# Side-chain replacements in a minibinder against a gamma carbonic anhydrase family protein

This site on a gamma carbonic anhydrase family protein from Myxococcia poses a mixed chemical problem. A helix displays aromatic rings among charged side chains, beside strands and loops rich in methionine and leucine. A binder has to cover the nonpolar surface while accommodating the charges around it.

Target sequence: MSSQRPHPALESFGEHFPEIGERVFIHRNASVIGRVRLAERVSIFPGASLRGDDGAIVIGACTNIQDNATVHMTEDLSSTTVGERCTIGHNAVLHGCTIEDGCLVGMGAIVMDNAVIRAGSMVGAGALVTANKTFEPGVLILGNPAKAVRALDDKEREWLDYSWRHYCETAERYLRARDGAR

Starting minibinder, 93 residues: GRKARFKRLMRKFIREHELEPTFEQQAQGGSVAEAIEDMIDEAYAMYRHFKRKGGFGASSDDDDDLSDDELEENVFDFARPYLIMVLPVNLDQ

In silico complex, binder last:
């Protein structure tokens, strides 16, 4: 018989409870509520808030949601979807947007309702991506209001790949520490 | 040492791209020099980890084997994406 101790970060909203994939790391100080689906090897760091009450949240495999990031949406207008192998930096706000595979959202950036960050792009720290904006894939997006300023080069694309791998390794270290405590 | 060389090059990068105003805002009236040094210390740990993993084609993380020009290239190539990730800067050039 399995343990009756639910994860302290997970909460229901109405009849909805988060769906959690294999080897997902969720820090005890995070908050994950309602209509949230976390694919395998997703990591959720301290203070992050994924609130699936006004709509749904889907986070693809190997994506990290770093410290104090906020994920929400606007009822009847949007949901938030983040693809695979993304890095969502400290204090980022994803509000009703789509982040495609292999993206990095820098610290403190804000991505608003129905904006689309296409695959392999980098949103610089502090950028404000306003509602309904879509950019070409593989671009650097900077500023407030944010604009695509150029395509990423090979070194920046390598950094995107390094980043999610690094956080997967960190998440595994947290998971092993918990396993060893048993 | 390796850390001292890295820090000197990071200061050079910050100066050449005129990033001090970003740190003035981040320091909130405190020491700008201290804010810069704190960021550089954090960056060094990431730089070493990135190099150990073969970042930008490196075959080792031993910077002692690099000429000054090679080291500067490596540090600057690291600095650009790292700073875009952690600071609200414009490095579109």

All structures and outcomes here are computed rather than measured, and real binding may differ.

Initially, binder helix 3 lies against target W159, Y162 and H166, while helix 4 reaches from W159 to the target's strands and loops. Every residue mentioned with a number above 100 belongs to the target, and the rest to the binder. Each mutant is built from and compared with the reference, the best design so far.

## G55->D

The predicted affinity of G55->D comes out far behind the reference. G55, in the loop after helix 3, only grazes target E158, and the mutant cannot be placed reliably on the target. Charge repulsion is possible, but the loop may simply need glycine's small size and backbone freedom.

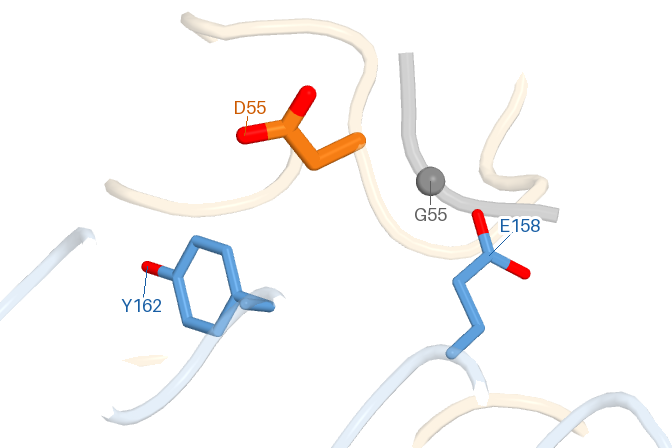
G55->D near target E158 and Y162, with the old side chain gray, the new one orange and target residues blue. These views use one predicted model apiece and draw its polar contacts as dashes; the text counts only contacts that most of the models share.

## F50->V

Calculations indicate that F50->V strongly disfavors complex formation. F50, on helix 3, rests against target W159 and Y162, whereas the mutant has no dependable binding arrangement. Valine is probably too short to cover both rings.

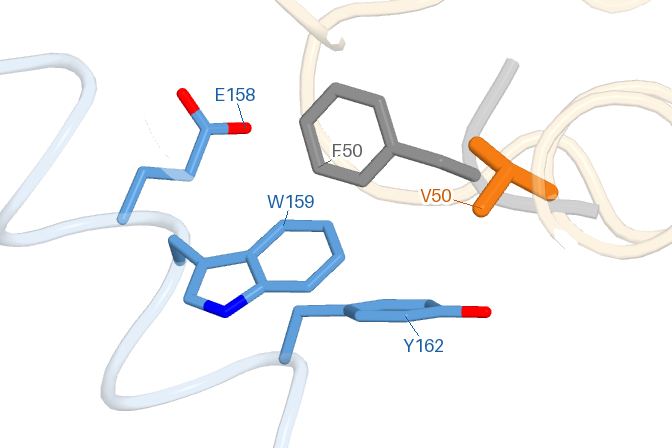
F50->V with target E158, W159 and Y162.

## F50->R

With F50->R, the modelled grip on the target loosens sharply. The binder's placement is again uncertain, so no new contacts can be assigned. Arginine has the reach that valine lacks, which suggests that target W159 and Y162 call for a broad nonpolar face as well as length.

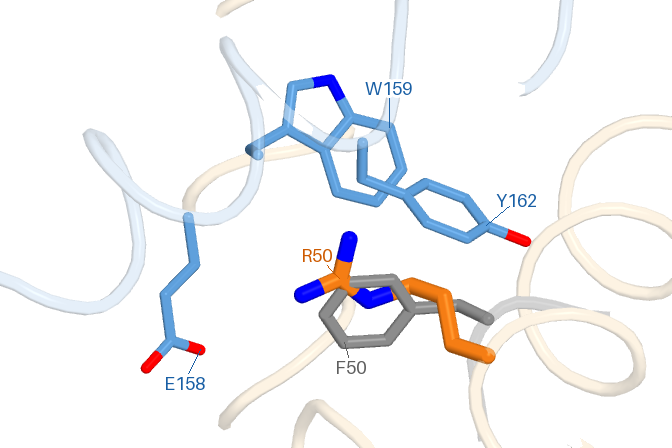
F50->R with target E158, W159 and Y162.

## I84->L

The binder carrying I84->L is predicted to outperform the reference, and takes its place. At this helix 4 position, both residues touch target M122 and L140 and make a backbone-to-backbone hydrogen bond with A125. Leucine may fit the nonpolar patch more comfortably, but the unchanged contacts do not explain the gain.

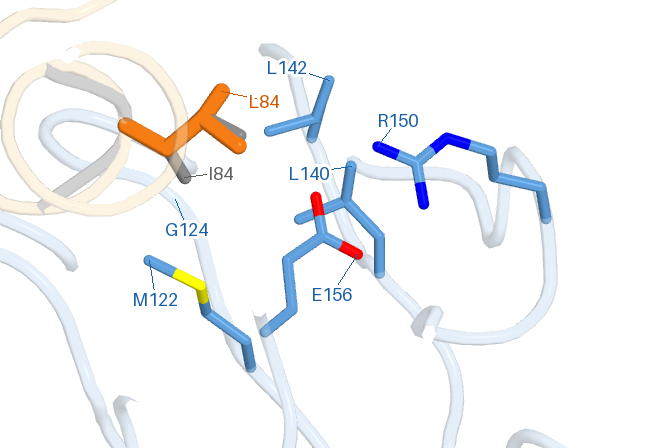
I84->L among target M122, G124, L140 and L142.

## H49->Y

The computed binding outlook for H49->Y is negative. In the reference, H49 of helix 3 lies against target Y162 and H166 and hydrogen-bonds to Y162 and E169. Tyrosine touches H166 and E169 and keeps the E169 bond, but gives up Y162.

Binder K53 gains contact with Y162, while M46 loses it and F56 stops packing against E158. The larger ring seems to unsettle its neighbors as well as costing a hydrogen bond.

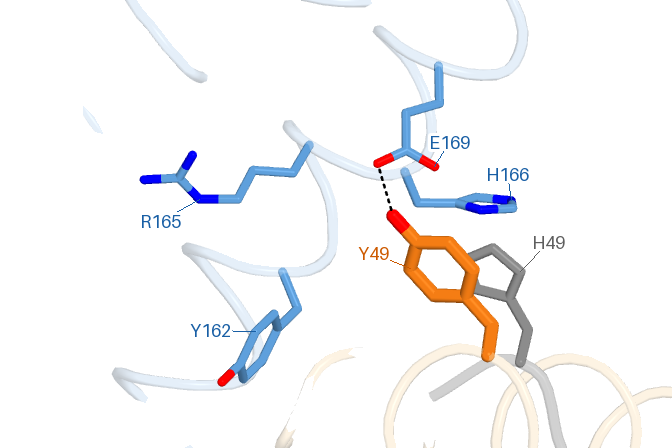
H49->Y with target Y162, R165, H166 and E169.

## Y82->W

Set against the reference, Y82->W falls behind in expected affinity. Either ring on helix 4 meets target W159, so the contacts leave the loss unexplained. The bulkier indole may be harder to accommodate.

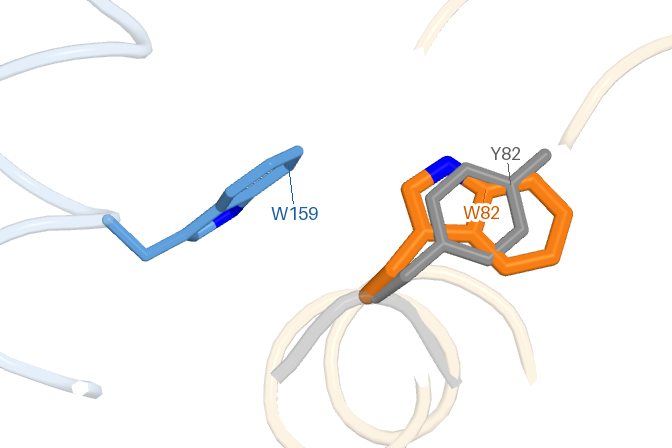
Y82->W beside target W159.

## V86->Y

In the calculations, V86->Y makes complex formation much less favorable. Tyrosine preserves this helix 4 position's contact with target M107, but neighboring binder M85 loses W159. A large ring here plausibly shifts the helix away from the tryptophan.

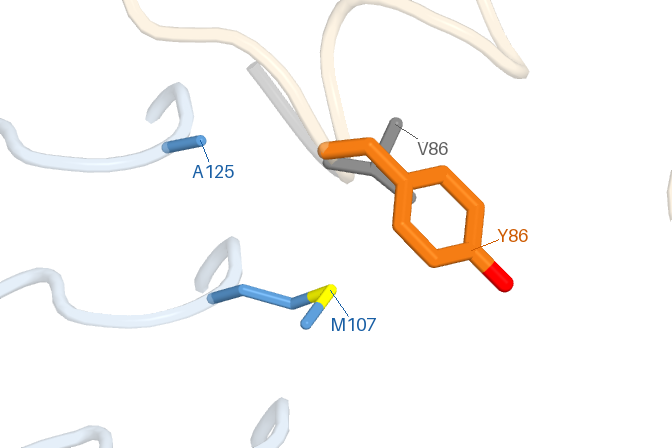
V86->Y with target M107 and A125.

## H49->D

The predicted grip of the H49->D mutant tightens, and it becomes the reference, with L84 retained. Aspartate keeps both the packing and the hydrogen bond with target Y162, and trades the E169 bond for one to H166. A short carboxylate that accepts hydrogen bonds from both rings apparently outweighs the like charge of nearby E169.

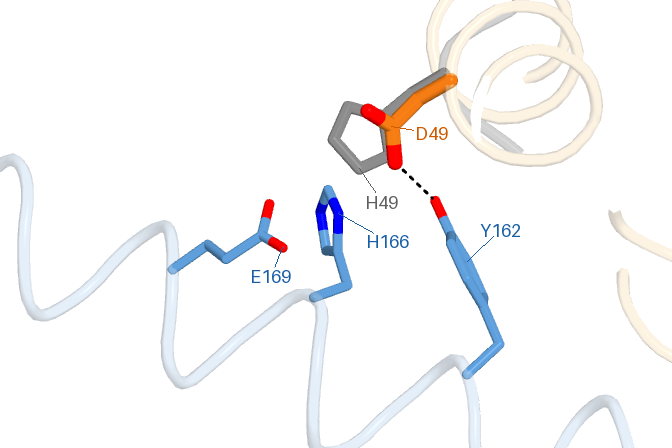
H49->D with target Y162, H166 and E169.

## K53->V

Adding K53->V gives a binder expected to bind better than the reference, and the replacement is carried forward. K53, on helix 3, forms a salt bridge with target E169. Valine instead settles against Y162, and binder R52 takes over the bridge. The gain may come from adding nonpolar contact while E169 still has a partner.

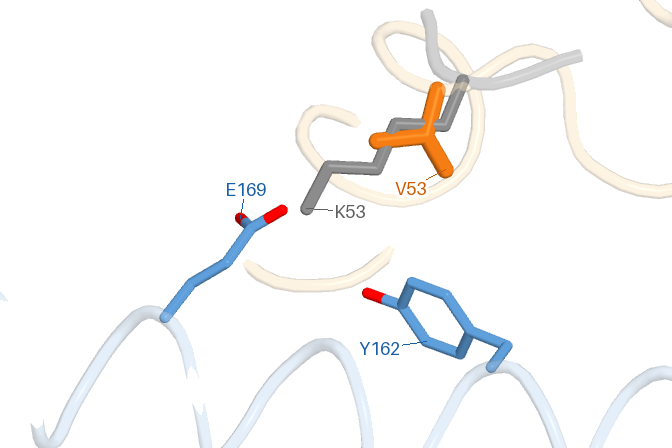
K53->V with target Y162 and E169.

## Y82->F

For Y82->F, the predicted binding outlook is neutral, so the reference keeps tyrosine. Both rings contact target W159, suggesting that the hydroxyl contributes little. Together with the tryptophan result, this points to ring size or shape as the constraint.

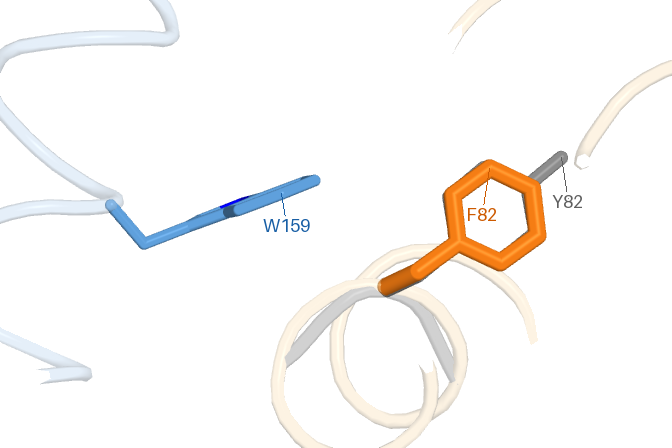
Y82->F beside target W159.

## L84->V

The modelled affinity of L84->V comes out about even with the reference, and leucine stays. Valine loses target L140 but retains M122 and the backbone bond to A125, so touching L140 appears dispensable. Since valine branches near the backbone as isoleucine does, branching alone is unlikely to explain leucine's earlier advantage.

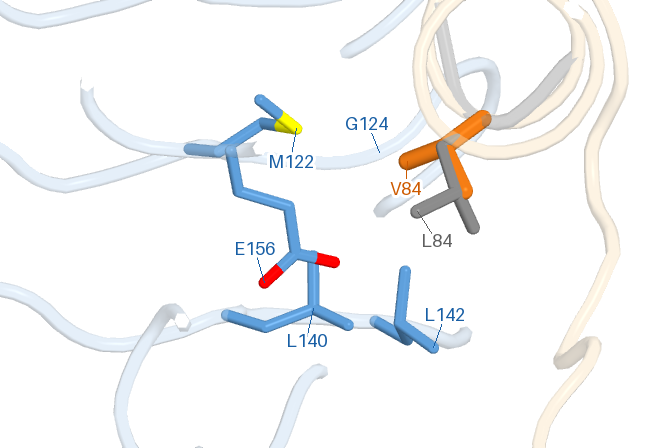
L84->V among target M122, G124, L140 and L142.

## M46->F

Calculations find M46->F roughly neutral toward complex formation, and it is not adopted. M46, on helix 3, contacts target W159, Y162 and H166. Phenylalanine keeps these and also reaches Y167, so methionine may already cover the surface that matters.

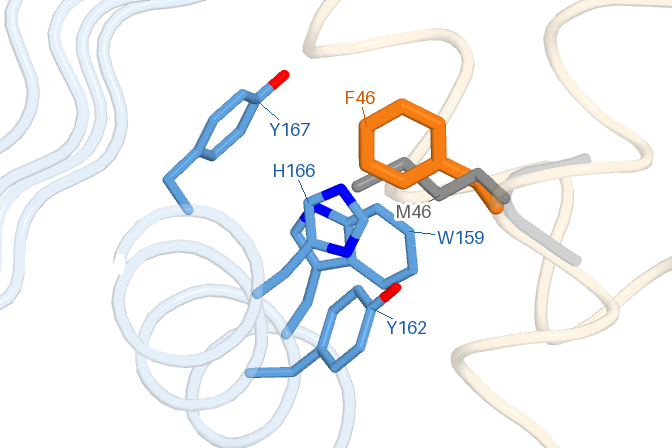
M46->F with target W159, Y162, H166 and Y167.

## G55->V

The computed grip loosens greatly with G55->V. Where glycine skims target E158, valine presses against Y162, and the surrounding interface rearranges. Binder M46 loses Y162, D49 loses its hydrogen bond to that ring, M46 and F50 pick up S163, and F56 exchanges K155 for W159. With both a charged and a nonpolar replacement faring badly, space or loop geometry is a likelier cause than charge.

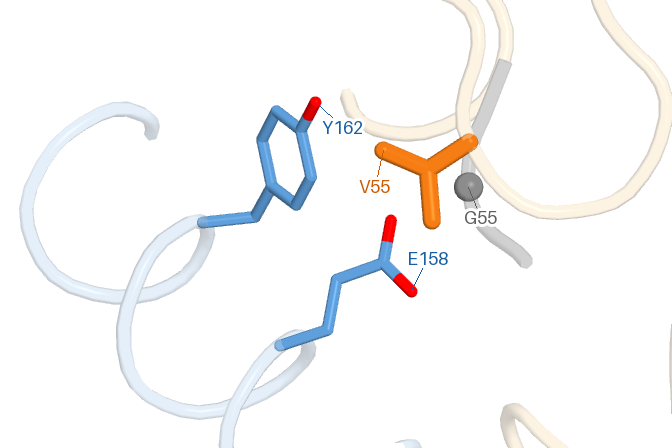
G55->V near target E158 and Y162.

## D49->P

The binder bearing D49->P is predicted to underperform the reference by a wide margin. Aspartate's hydrogen bonds to target Y162 and H166 give way to glancing contact. Binder R52 also loses its bridge to E169, although F50 gains a backbone hydrogen bond to Y162. Proline's side chain cannot replace the polar contacts, and it may also distort helix 3.

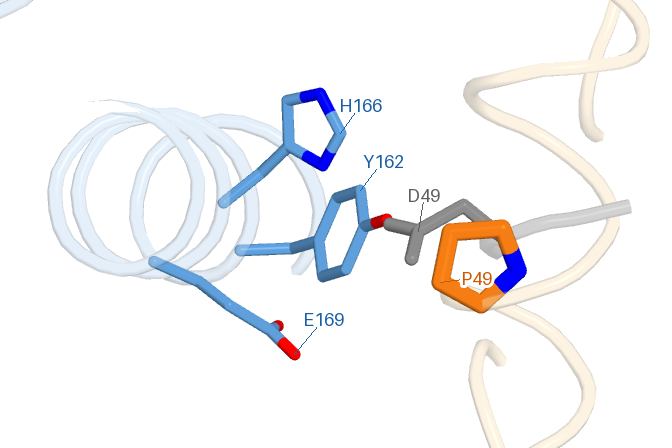
D49->P with target Y162, H166 and E169.

## F56->M

The expected effect of F56->M on binding is negative. In the loop after helix 3, F56 lies along target K155 and E158, with a backbone hydrogen bond to E158. Methionine keeps all of this and adds W159, so lost contacts do not account for the result. A flat, rigid ring may cover the carbon stems of the charged residues better.

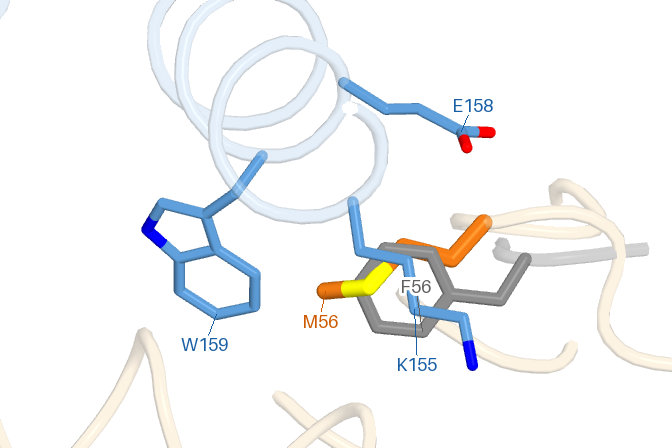
F56->M with target K155, E158 and W159.

## I84->L + H49->D + K53->V

The best design overall combines these three replacements. It is predicted to bind far better than the starting minibinder, and its interface is modelled with confidence.

Final sequence: GRKARFKRLMRKFIREHELEPTFEQQAQGGSVAEAIEDMIDEAYAMYRDFKRVGGFGASSDDDDDLSDDELEENVFDFARPYLLMVLPVNLDQ

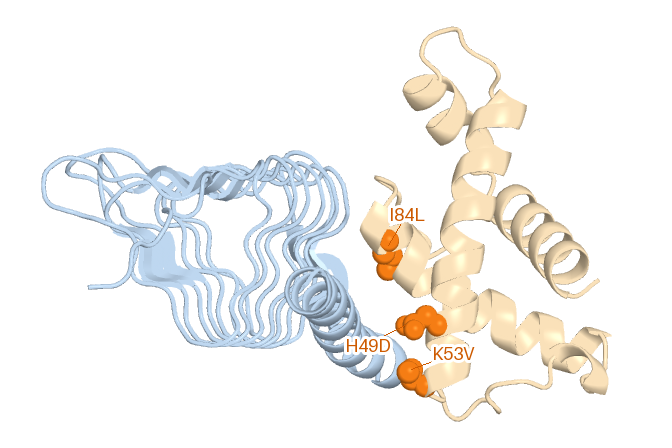
The whole final complex, with the target pale blue, the binder pale orange and the side chains that differ from the start as orange spheres.

## What this target wants from a binder

The predictions favor a nonpolar cover over target W159 and Y162, supplied by binder M46, F50, V53, F78, P81, Y82 and M85. Among the residues tried, phenylalanine is preferred at 50 and at loop position 56. Position 46 accepts methionine or phenylalanine, and 82 accepts tyrosine or phenylalanine. The roles of F78, P81 and M85 rest on modelled contacts alone.

Toward target M122 and M107, the predictions favor aliphatic side chains: leucine or valine at binder position 84 and valine at 86. Backbone hydrogen bonds join binder residues 84 and 85 to target A125 and M107. At the polar edge, the preferred arrangement has D49 hydrogen-bonding to target Y162 and H166, and R52 pairing with E169. Binder D77 and D92 form further salt bridges with target K155 and R150, though no mutant tests them.

The predictions argue against replacing binder G55, removing the ring at 50 or 56, adding bulk at 82 or 86, and placing tyrosine or proline at 49. Reaching an additional target residue does not by itself improve predicted binding.